# Shaping an antibody against a zinc ribbon

A loop cysteine, flanked by aspartate and glycine, marked our site on a zinc ribbon domain-containing protein from Streptomyces. Every structure and binding effect here was computed rather than measured, so take each as a prediction.

The target sequence: MSGFSRTVAGAPAVFRAGCPDCRSRFVLAAAALRLVMGASDRTTFYSFSCPDCGSSVRKPAGERIVELLTHGGVRTLRLHSTV

The starting antibody Fv: VH: EVQLQESGPSLVKPSQTLSLTCSVTGDSITYRFYSWIRKFPGNKLEYMGYIDSDDFTEYHPSLKSRISITRDTSKNQYYLQLNSVTTEDTATYYCARAIIAYWGQGTSVTVSS VL: DIVLTQSPATLSVTPGDSVSLSCRASQSNSDQLHWYQQKSHESPRLLIKYASKLVSGIPSRFSGSGSGTDFTLSINSVETEDFGMYFCQQNVLDFRTFGGGTKLEIK

This is the structural model for those sequences.
Amino acid sequence: MSGFSRTVAGAPAVFRAGCPDCRSRFVLAAAALRLVMGASDRTTFYSFSCPDCGSSVRKPAGERIVELLTHGGVRTLRLHSTV
Amino acid sequence: EVQLQESGPSLVKPSQTLSLTCSVTGDSITYRFYSWIRKFPGNKLEYMGYIDSDDFTEYHPSLKSRISITRDTSKNQYYLQLNSVTTEDTATYYCARAIIAYWGQGTSVTVSS
Amino acid sequence: DIVLTQSPATLSVTPGDSVSLSCRASQSNSDQLHWYQQKSHESPRLLIKYASKLVSGIPSRFSGSGSGTDFTLSINSVETEDFGMYFCQQNVLDFRTFGGGTKLEIK
Repeated sequence: MSGFSRTVAGAPAVFRAGCPDCRSRFVLAAAALRLVMGASDRTTFYSFSCPDCGSSVRKPAGERIVELLTHGGVRTLRLHSTV
Repeated sequence: EVQLQESGPSLVKPSQTLSLTCSVTGDSITYRFYSWIRKFPGNKLEYMGYIDSDDFTEYHPSLKSRISITRDTSKNQYYLQLNSVTTEDTATYYCARAIIAYWGQGTSVTVSS
Repeated sequence: DIVLTQSPATLSVTPGDSVSLSCRASQSNSDQLHWYQQKSHESPRLLIKYASKLVSGIPSRFSGSGSGTDFTLSINSVETEDFGMYFCQQNVLDFRTFGGGTKLEIK
């Protein structure tokens, strides 16, 4: 959540992020992130992979983060109802 | 510590499928993404693609129609399959953890009749 | 796509010389530029990440500089074990690319 920033309109959006595992900080293109929309806020999160160590990072996404990532063109996946 | 070792055939005939294995020791592949990269004769490097911890893949556009990267977390291995090879696929193939971190030893593959 | 152009293609030097290798990106990559060394019959080894951050275990005679589109790898007082290929790599956009490499060889 903290450390996210969006850059200039008209260019592809990039996002500043950090890895909790190896503590590196970097910039991610929108395509490197995914927004997973669940049935509720508790099941909505965003994810990316750390370019340094490869770790999967997942974080909860509230409405404001969803708006930021969606507006930035981040790929959105919608969870289907479980069968 | 962490080691990546490529294995597979060193010679493949044109039109066949190239299949390579990356065996990882010293780390679990379950929660990390891994890549395949190749180096052509003449020292040109090409990033072929990756598979992440959710089994999502992204491939080089020129390879998209004939490449497949998969994994088996129970064996701590991931795999490259390249269909319909030609002599232009002759290269040294590397597996790597993440984008910039650890590279394997590399395995030389020749595509020849 | 971002094209990385490395120059010169070959650099011939005597051990003890100080040298600079260039990597130019066709568009800004937010300093997501990394440098690798590859000696004969070895795998590539990461030297510098994020344009200027020296990787642990790499000799301090190596350094990186630059930003935006122009990046430089510097070797202060080349040693005999430094001869080989040097590649730059970027990963800002979805697809990662490498430069064509610079061969550092003995004069």

Numbering ran sequentially along each chain, without an antibody scheme. Each step began from the working design, the best so far.

## Step 1

Changing heavy-chain isoleucine 100 to alanine and light-chain lysine 49 to arginine decreased predicted affinity. Both originals met target Asp52, the CDR-H3 isoleucine through packing and the framework lysine through a salt bridge. No reliable pose emerged to explain the loss.

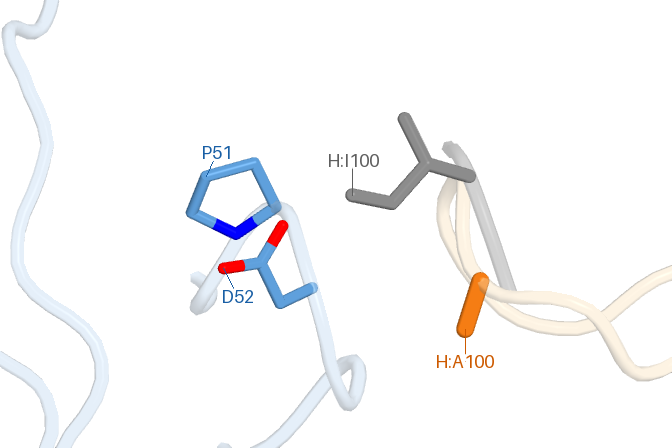
Heavy-chain isoleucine 100 (old, gray) to alanine (new, orange), beside target Pro51 and Asp52 (blue). Each close-up shows one of several predicted models, with close polar atoms joined by dashes; the description keeps to bonds found in a majority of the models.

## Step 2

Heavy-chain tyrosine 31 to glutamine, with light-chain glutamine 32 to isoleucine, ranked higher, and both were kept. In CDR-H1, the backbone hydrogen bond to target Ser56 survived. In CDR-L1, glutamine had grazed the surface, whereas isoleucine nestled against target Val14, Val27 and Ala29. That hydrophobic match plausibly helped, although two substitutions arrived together and the pose shifted.

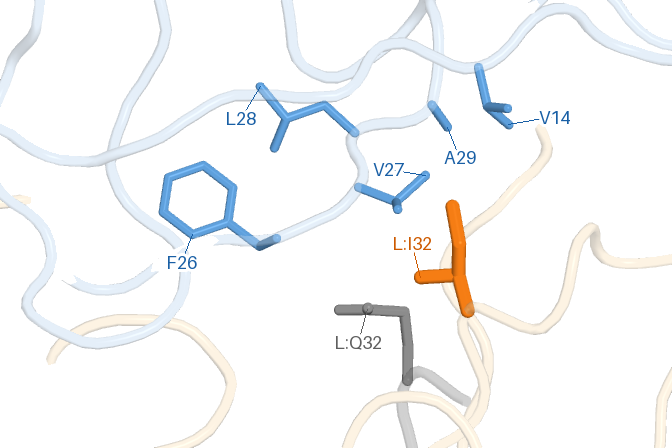
Light-chain glutamine 32 to isoleucine, with target Val14, Val27 and Ala29.

## Step 3

Heavy-chain phenylalanine 33 to proline, plus light-chain serine 30 to threonine and tyrosine 50 to glycine, made the modelled interaction far weaker. No dependable pose remained. The phenylalanine's backbone had hydrogen-bonded to target Gly54, which proline, lacking an amide hydrogen, might prevent. Glycine also removed the CDR-L2 ring that had rested on target Phe26.

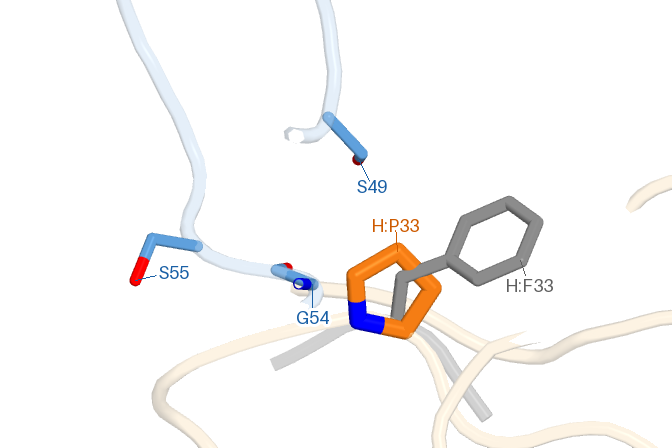
Heavy-chain phenylalanine 33 to proline, overlaid on the earlier pose near target Ser49 and Gly54.

## Step 4

With heavy-chain arginine 32 to isoleucine, predicted affinity decreased sharply. This CDR-H1 arginine had formed a salt bridge with target Asp21 and a hydrogen bond to the target's Cys53 backbone. An isoleucine side chain could supply neither, a likely explanation, though its pose was uncertain.

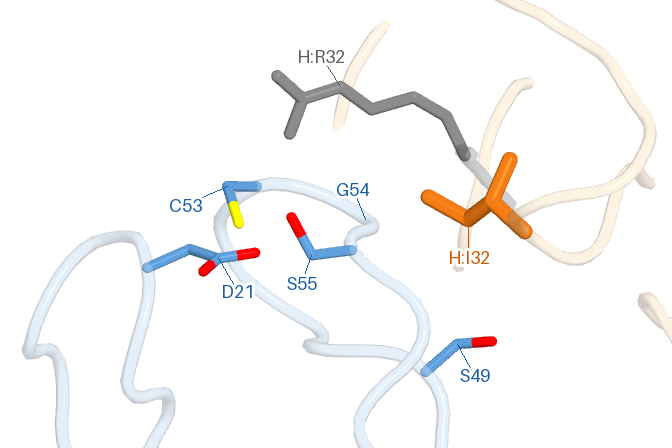
Heavy-chain arginine 32 to isoleucine, with target Asp21, Cys53 and Gly54.

## Step 5

Changing heavy-chain phenylalanine 33 to leucine increased predicted affinity and updated the working design. Both residues lay against target Ser49 and Gly54 and made the same backbone bond. Perhaps the smaller side chain fitted more comfortably, but the contacts did not explain the gain.

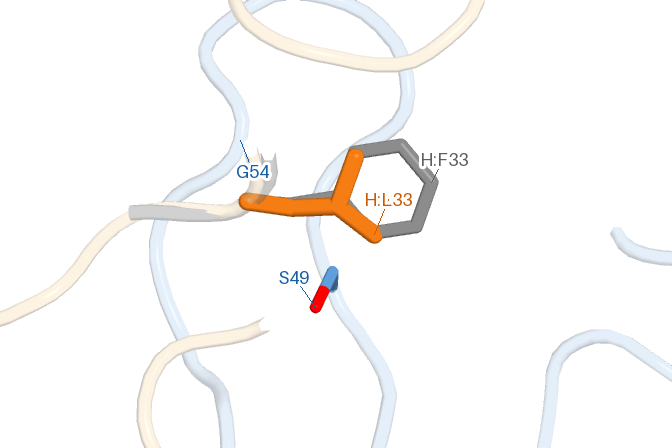
Heavy-chain phenylalanine 33 to leucine, beside target Ser49 and Gly54.

## Step 6

Next came heavy-chain threonine 30 to serine, glutamine 31 to lysine and tyrosine 34 to tryptophan. The modelled interaction got stronger, and all three CDR-H1 substitutions were carried forward. Before and after, position 31 only brushed the target and the others made no lasting contact, leaving the cause unclear.

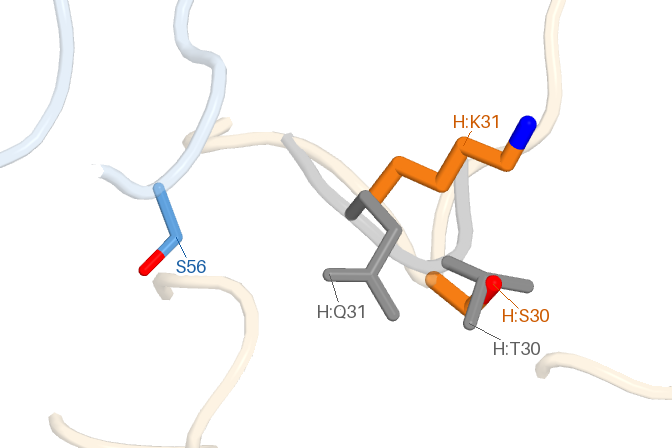
Heavy-chain glutamine 31 to lysine and threonine 30 to serine, with target Ser56.

## Step 7

Heavy-chain arginine 32 to histidine ranked far lower. Histidine hydrogen-bonded to target Ser55 but gave up the links to target Asp21 and Cys53. Together with the isoleucine result, this suggested that arginine's reach and charge mattered.

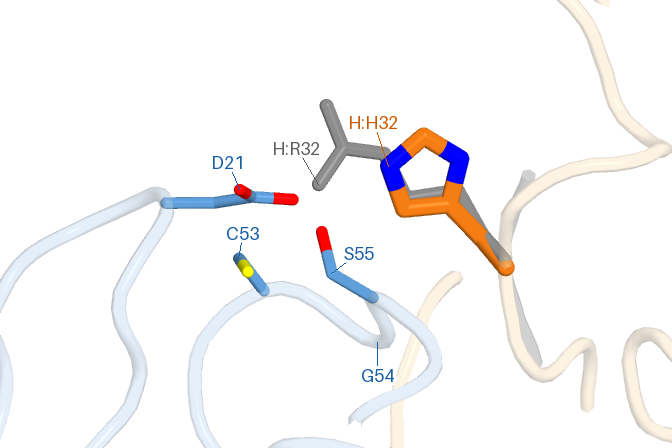
Heavy-chain arginine 32 to histidine, with target Asp21, Cys53 and Ser55.

## Step 8

Heavy-chain alanine 98 to valine, isoleucine 99 to phenylalanine and isoleucine 100 to tryptophan greatly decreased predicted affinity. This CDR-H3 stretch had touched target Cys53 and made backbone bonds to target Pro51. Three larger side chains may have crowded that approach, but no trustworthy pose confirmed it.

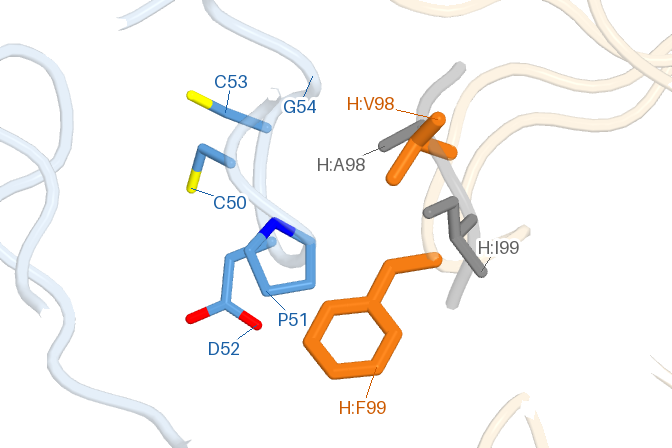
Heavy-chain alanine 98 to valine and isoleucine 99 to phenylalanine, along target Cys50 through Gly54.

## Step 9

Light-chain serine 30 to valine left predicted affinity about level and was not kept. This CDR-L1 position traded a hydrogen bond to the backbone of target Pro12 for packing against target Thr7 and Val14, apparently an even exchange.

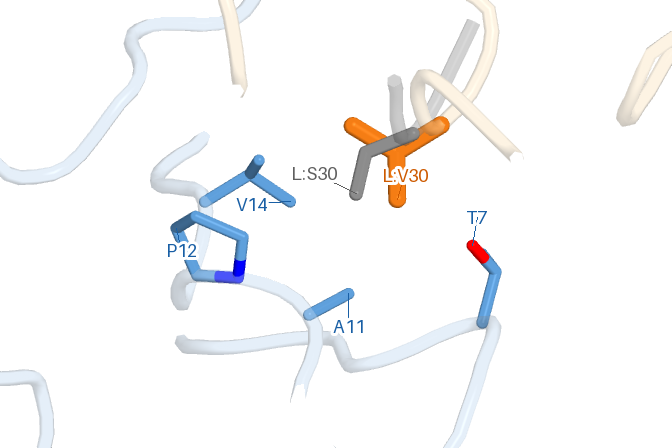
Light-chain serine 30 to valine, with target Thr7, Pro12 and Val14.

## Step 10

Light-chain serine 30 to valine returned alongside heavy-chain isoleucine 99 to tyrosine. The ranking hardly moved, and the working design stayed. Valine again met target Val14, while tyrosine leaned on target Pro51, perhaps offsetting the loss of CDR-H3's backbone bonds there.

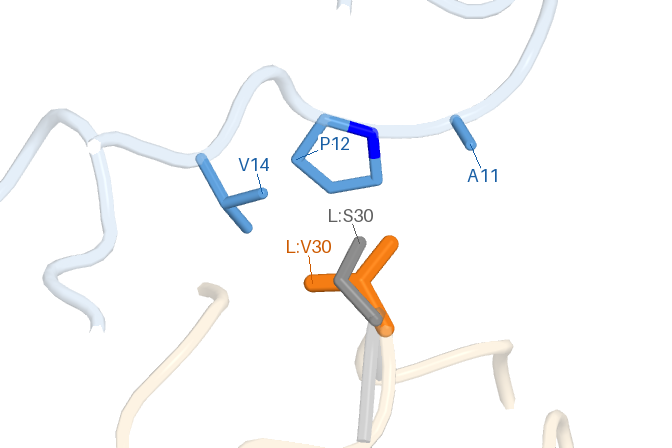
Light-chain serine 30 to valine, with target Ala11, Pro12 and Val14.

## Step 11

With heavy-chain leucine 33 to isoleucine and isoleucine 99 to phenylalanine, plus light-chain leucine 93 to tryptophan, the modelled interaction became much weaker. The CDR-L3 tryptophan reached target Gly10 through Pro12. However, heavy-chain position 33 lost its packing against target Gly54, and heavy-chain Ile100 its backbone bond to target Pro51. Those losses may have outweighed the new surface.

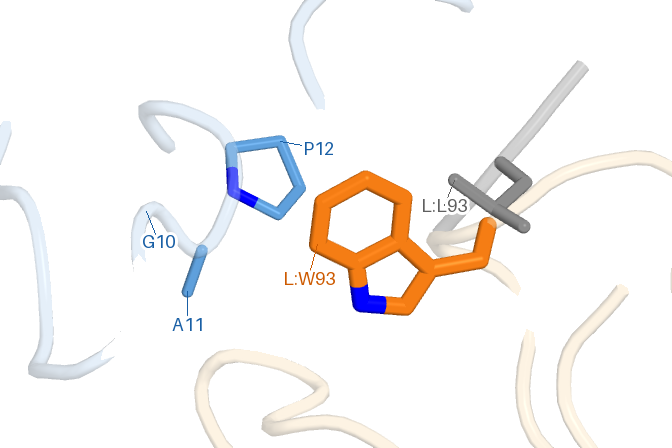
Light-chain leucine 93 to tryptophan, beside target Gly10, Ala11 and Pro12.

## Step 12

Heavy-chain arginine 97 to lysine and light-chain valine 92 to leucine ranked about the same, and neither was retained. Lysine preserved CDR-H3's packing against target Cys53, while the CDR-L3 contact moved from target Pro12 to Val14 and Ala29. Heavy-chain Arg32 lost its hydrogen bond to target Cys53 without evident net cost.

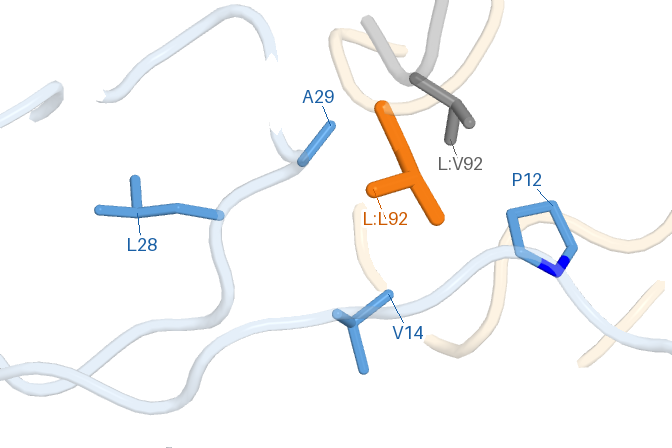
Light-chain valine 92 to leucine, with target Pro12, Val14 and Ala29.

## Step 13

Light-chain tyrosine 50 to valine brought a large decrease in predicted affinity. The ring had covered target Phe26 and Val27, whereas valine, probably too short, held no stable contact. Heavy-chain Ile99 also lost its backbone bond to target Pro51.

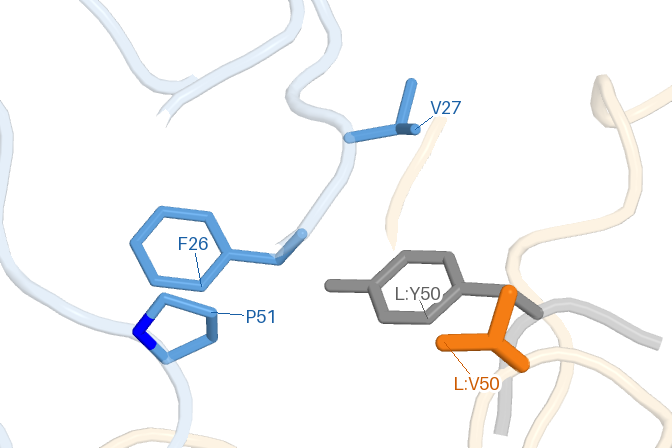
Light-chain tyrosine 50 to valine, with target Phe26, Val27 and Pro51.

## Step 14

Three light-chain substitutions, isoleucine 32 to phenylalanine, lysine 53 to threonine and leucine 93 to alanine, ranked lower together. Phenylalanine reached target Phe26 but left Val14 and Ala29, and threonine lost CDR-L2's hydrogen bond to the backbone of target Arg25. Heavy-chain salt bridges to target Asp21 and Arg75 also disappeared, so no single cause stood out.

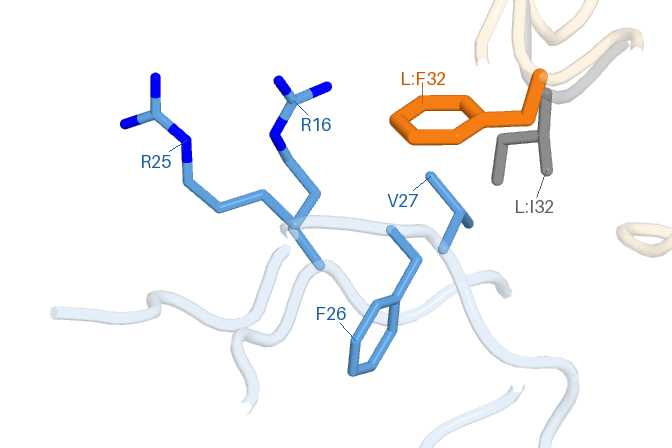
Light-chain isoleucine 32 to phenylalanine near target Arg25, Phe26 and Val27, with the old binder overlaid on the new pose.

## Step 15

After heavy-chain leucine 33 to glycine, serine 53 to asparagine and isoleucine 99 to methionine, the modelled interaction was far weaker. Asparagine gave CDR-H2 a hydrogen bond to target Ser56, but methionine lost the backbone bond to target Pro51. Glycine kept its bond to target Gly54 while losing leucine's packing, hinting that the side chain mattered too.

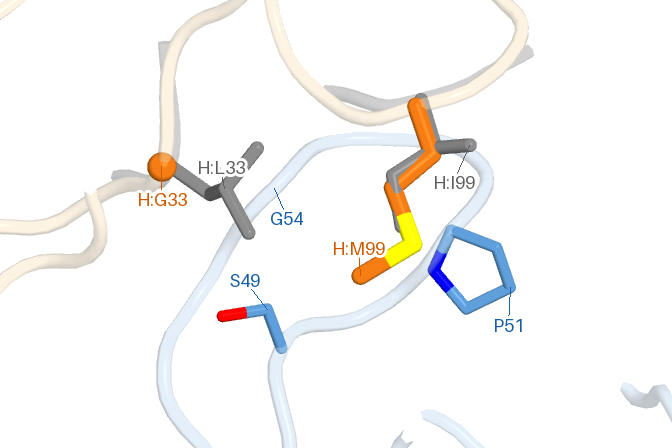
Heavy-chain leucine 33 to glycine and isoleucine 99 to methionine, with target Ser49, Pro51 and Gly54.

## Step 16

Heavy-chain serine 53 to aspartate, with light-chain serine 28 to threonine and tyrosine 50 to leucine, decreased predicted affinity. Aspartate gained a salt bridge to target Arg58, and threonine stayed against target Ala11. Leucine touched target Phe26 but no longer covered Val27, possibly costing more than the bridge returned.

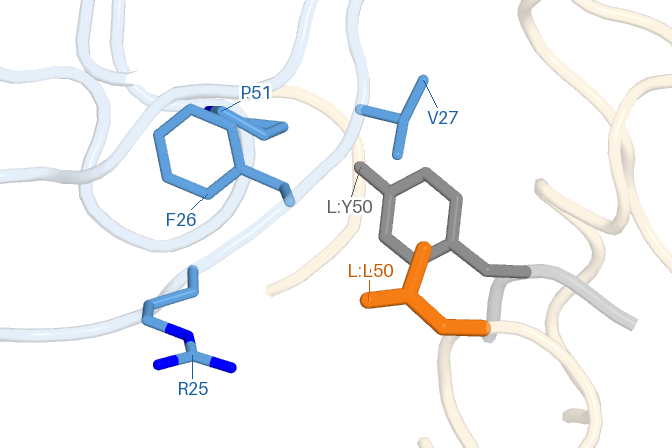
Light-chain tyrosine 50 to leucine, beside target Phe26 and Val27.

## What the predictions favored

The working design from step 6 finished best, ranking far above the start, with a moderately confident predicted interface. It carried heavy-chain Ser30, Lys31, Leu33 and Trp34, and light-chain Ile32.

Its sequence: VH: EVQLQESGPSLVKPSQTLSLTCSVTGDSISKRLWSWIRKFPGNKLEYMGYIDSDDFTEYHPSLKSRISITRDTSKNQYYLQLNSVTTEDTATYYCARAIIAYWGQGTSVTVSS VL: DIVLTQSPATLSVTPGDSVSLSCRASQSNSDILHWYQQKSHESPRLLIKYASKLVSGIPSRFSGSGSGTDFTLSINSVETEDFGMYFCQQNVLDFRTFGGGTKLEIK

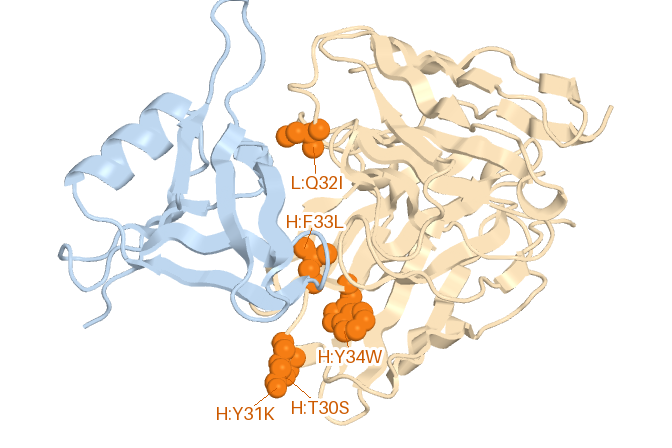
The final complex, with the target pale blue, the binder pale orange and side chains differing from the start as orange spheres.

So what did this target want? The clearest predicted preferences came from single substitutions: a long, positive arginine at heavy-chain 32 facing target Asp21, leucine over phenylalanine at heavy-chain 33, and a broad tyrosine ring at light-chain 50 across target Phe26 and Val27.

Less directly, the predictions favored aliphatic isoleucine at light-chain 32 on the hydrophobic patch, and modestly sized nonpolar residues at heavy-chain 98 through 100, with the backbone close to target Pro51. Complementary charges completed the model: heavy-chain Asp52, Asp54 and Glu58 paired with target Arg34, Arg58 and Arg75, and light-chain Lys49 with target Asp52.

The predictions argued against replacing heavy-chain Arg32, shrinking light-chain Tyr50, enlarging several CDR-H3 residues at once, or assuming that new contacts would repay the loss of established ones.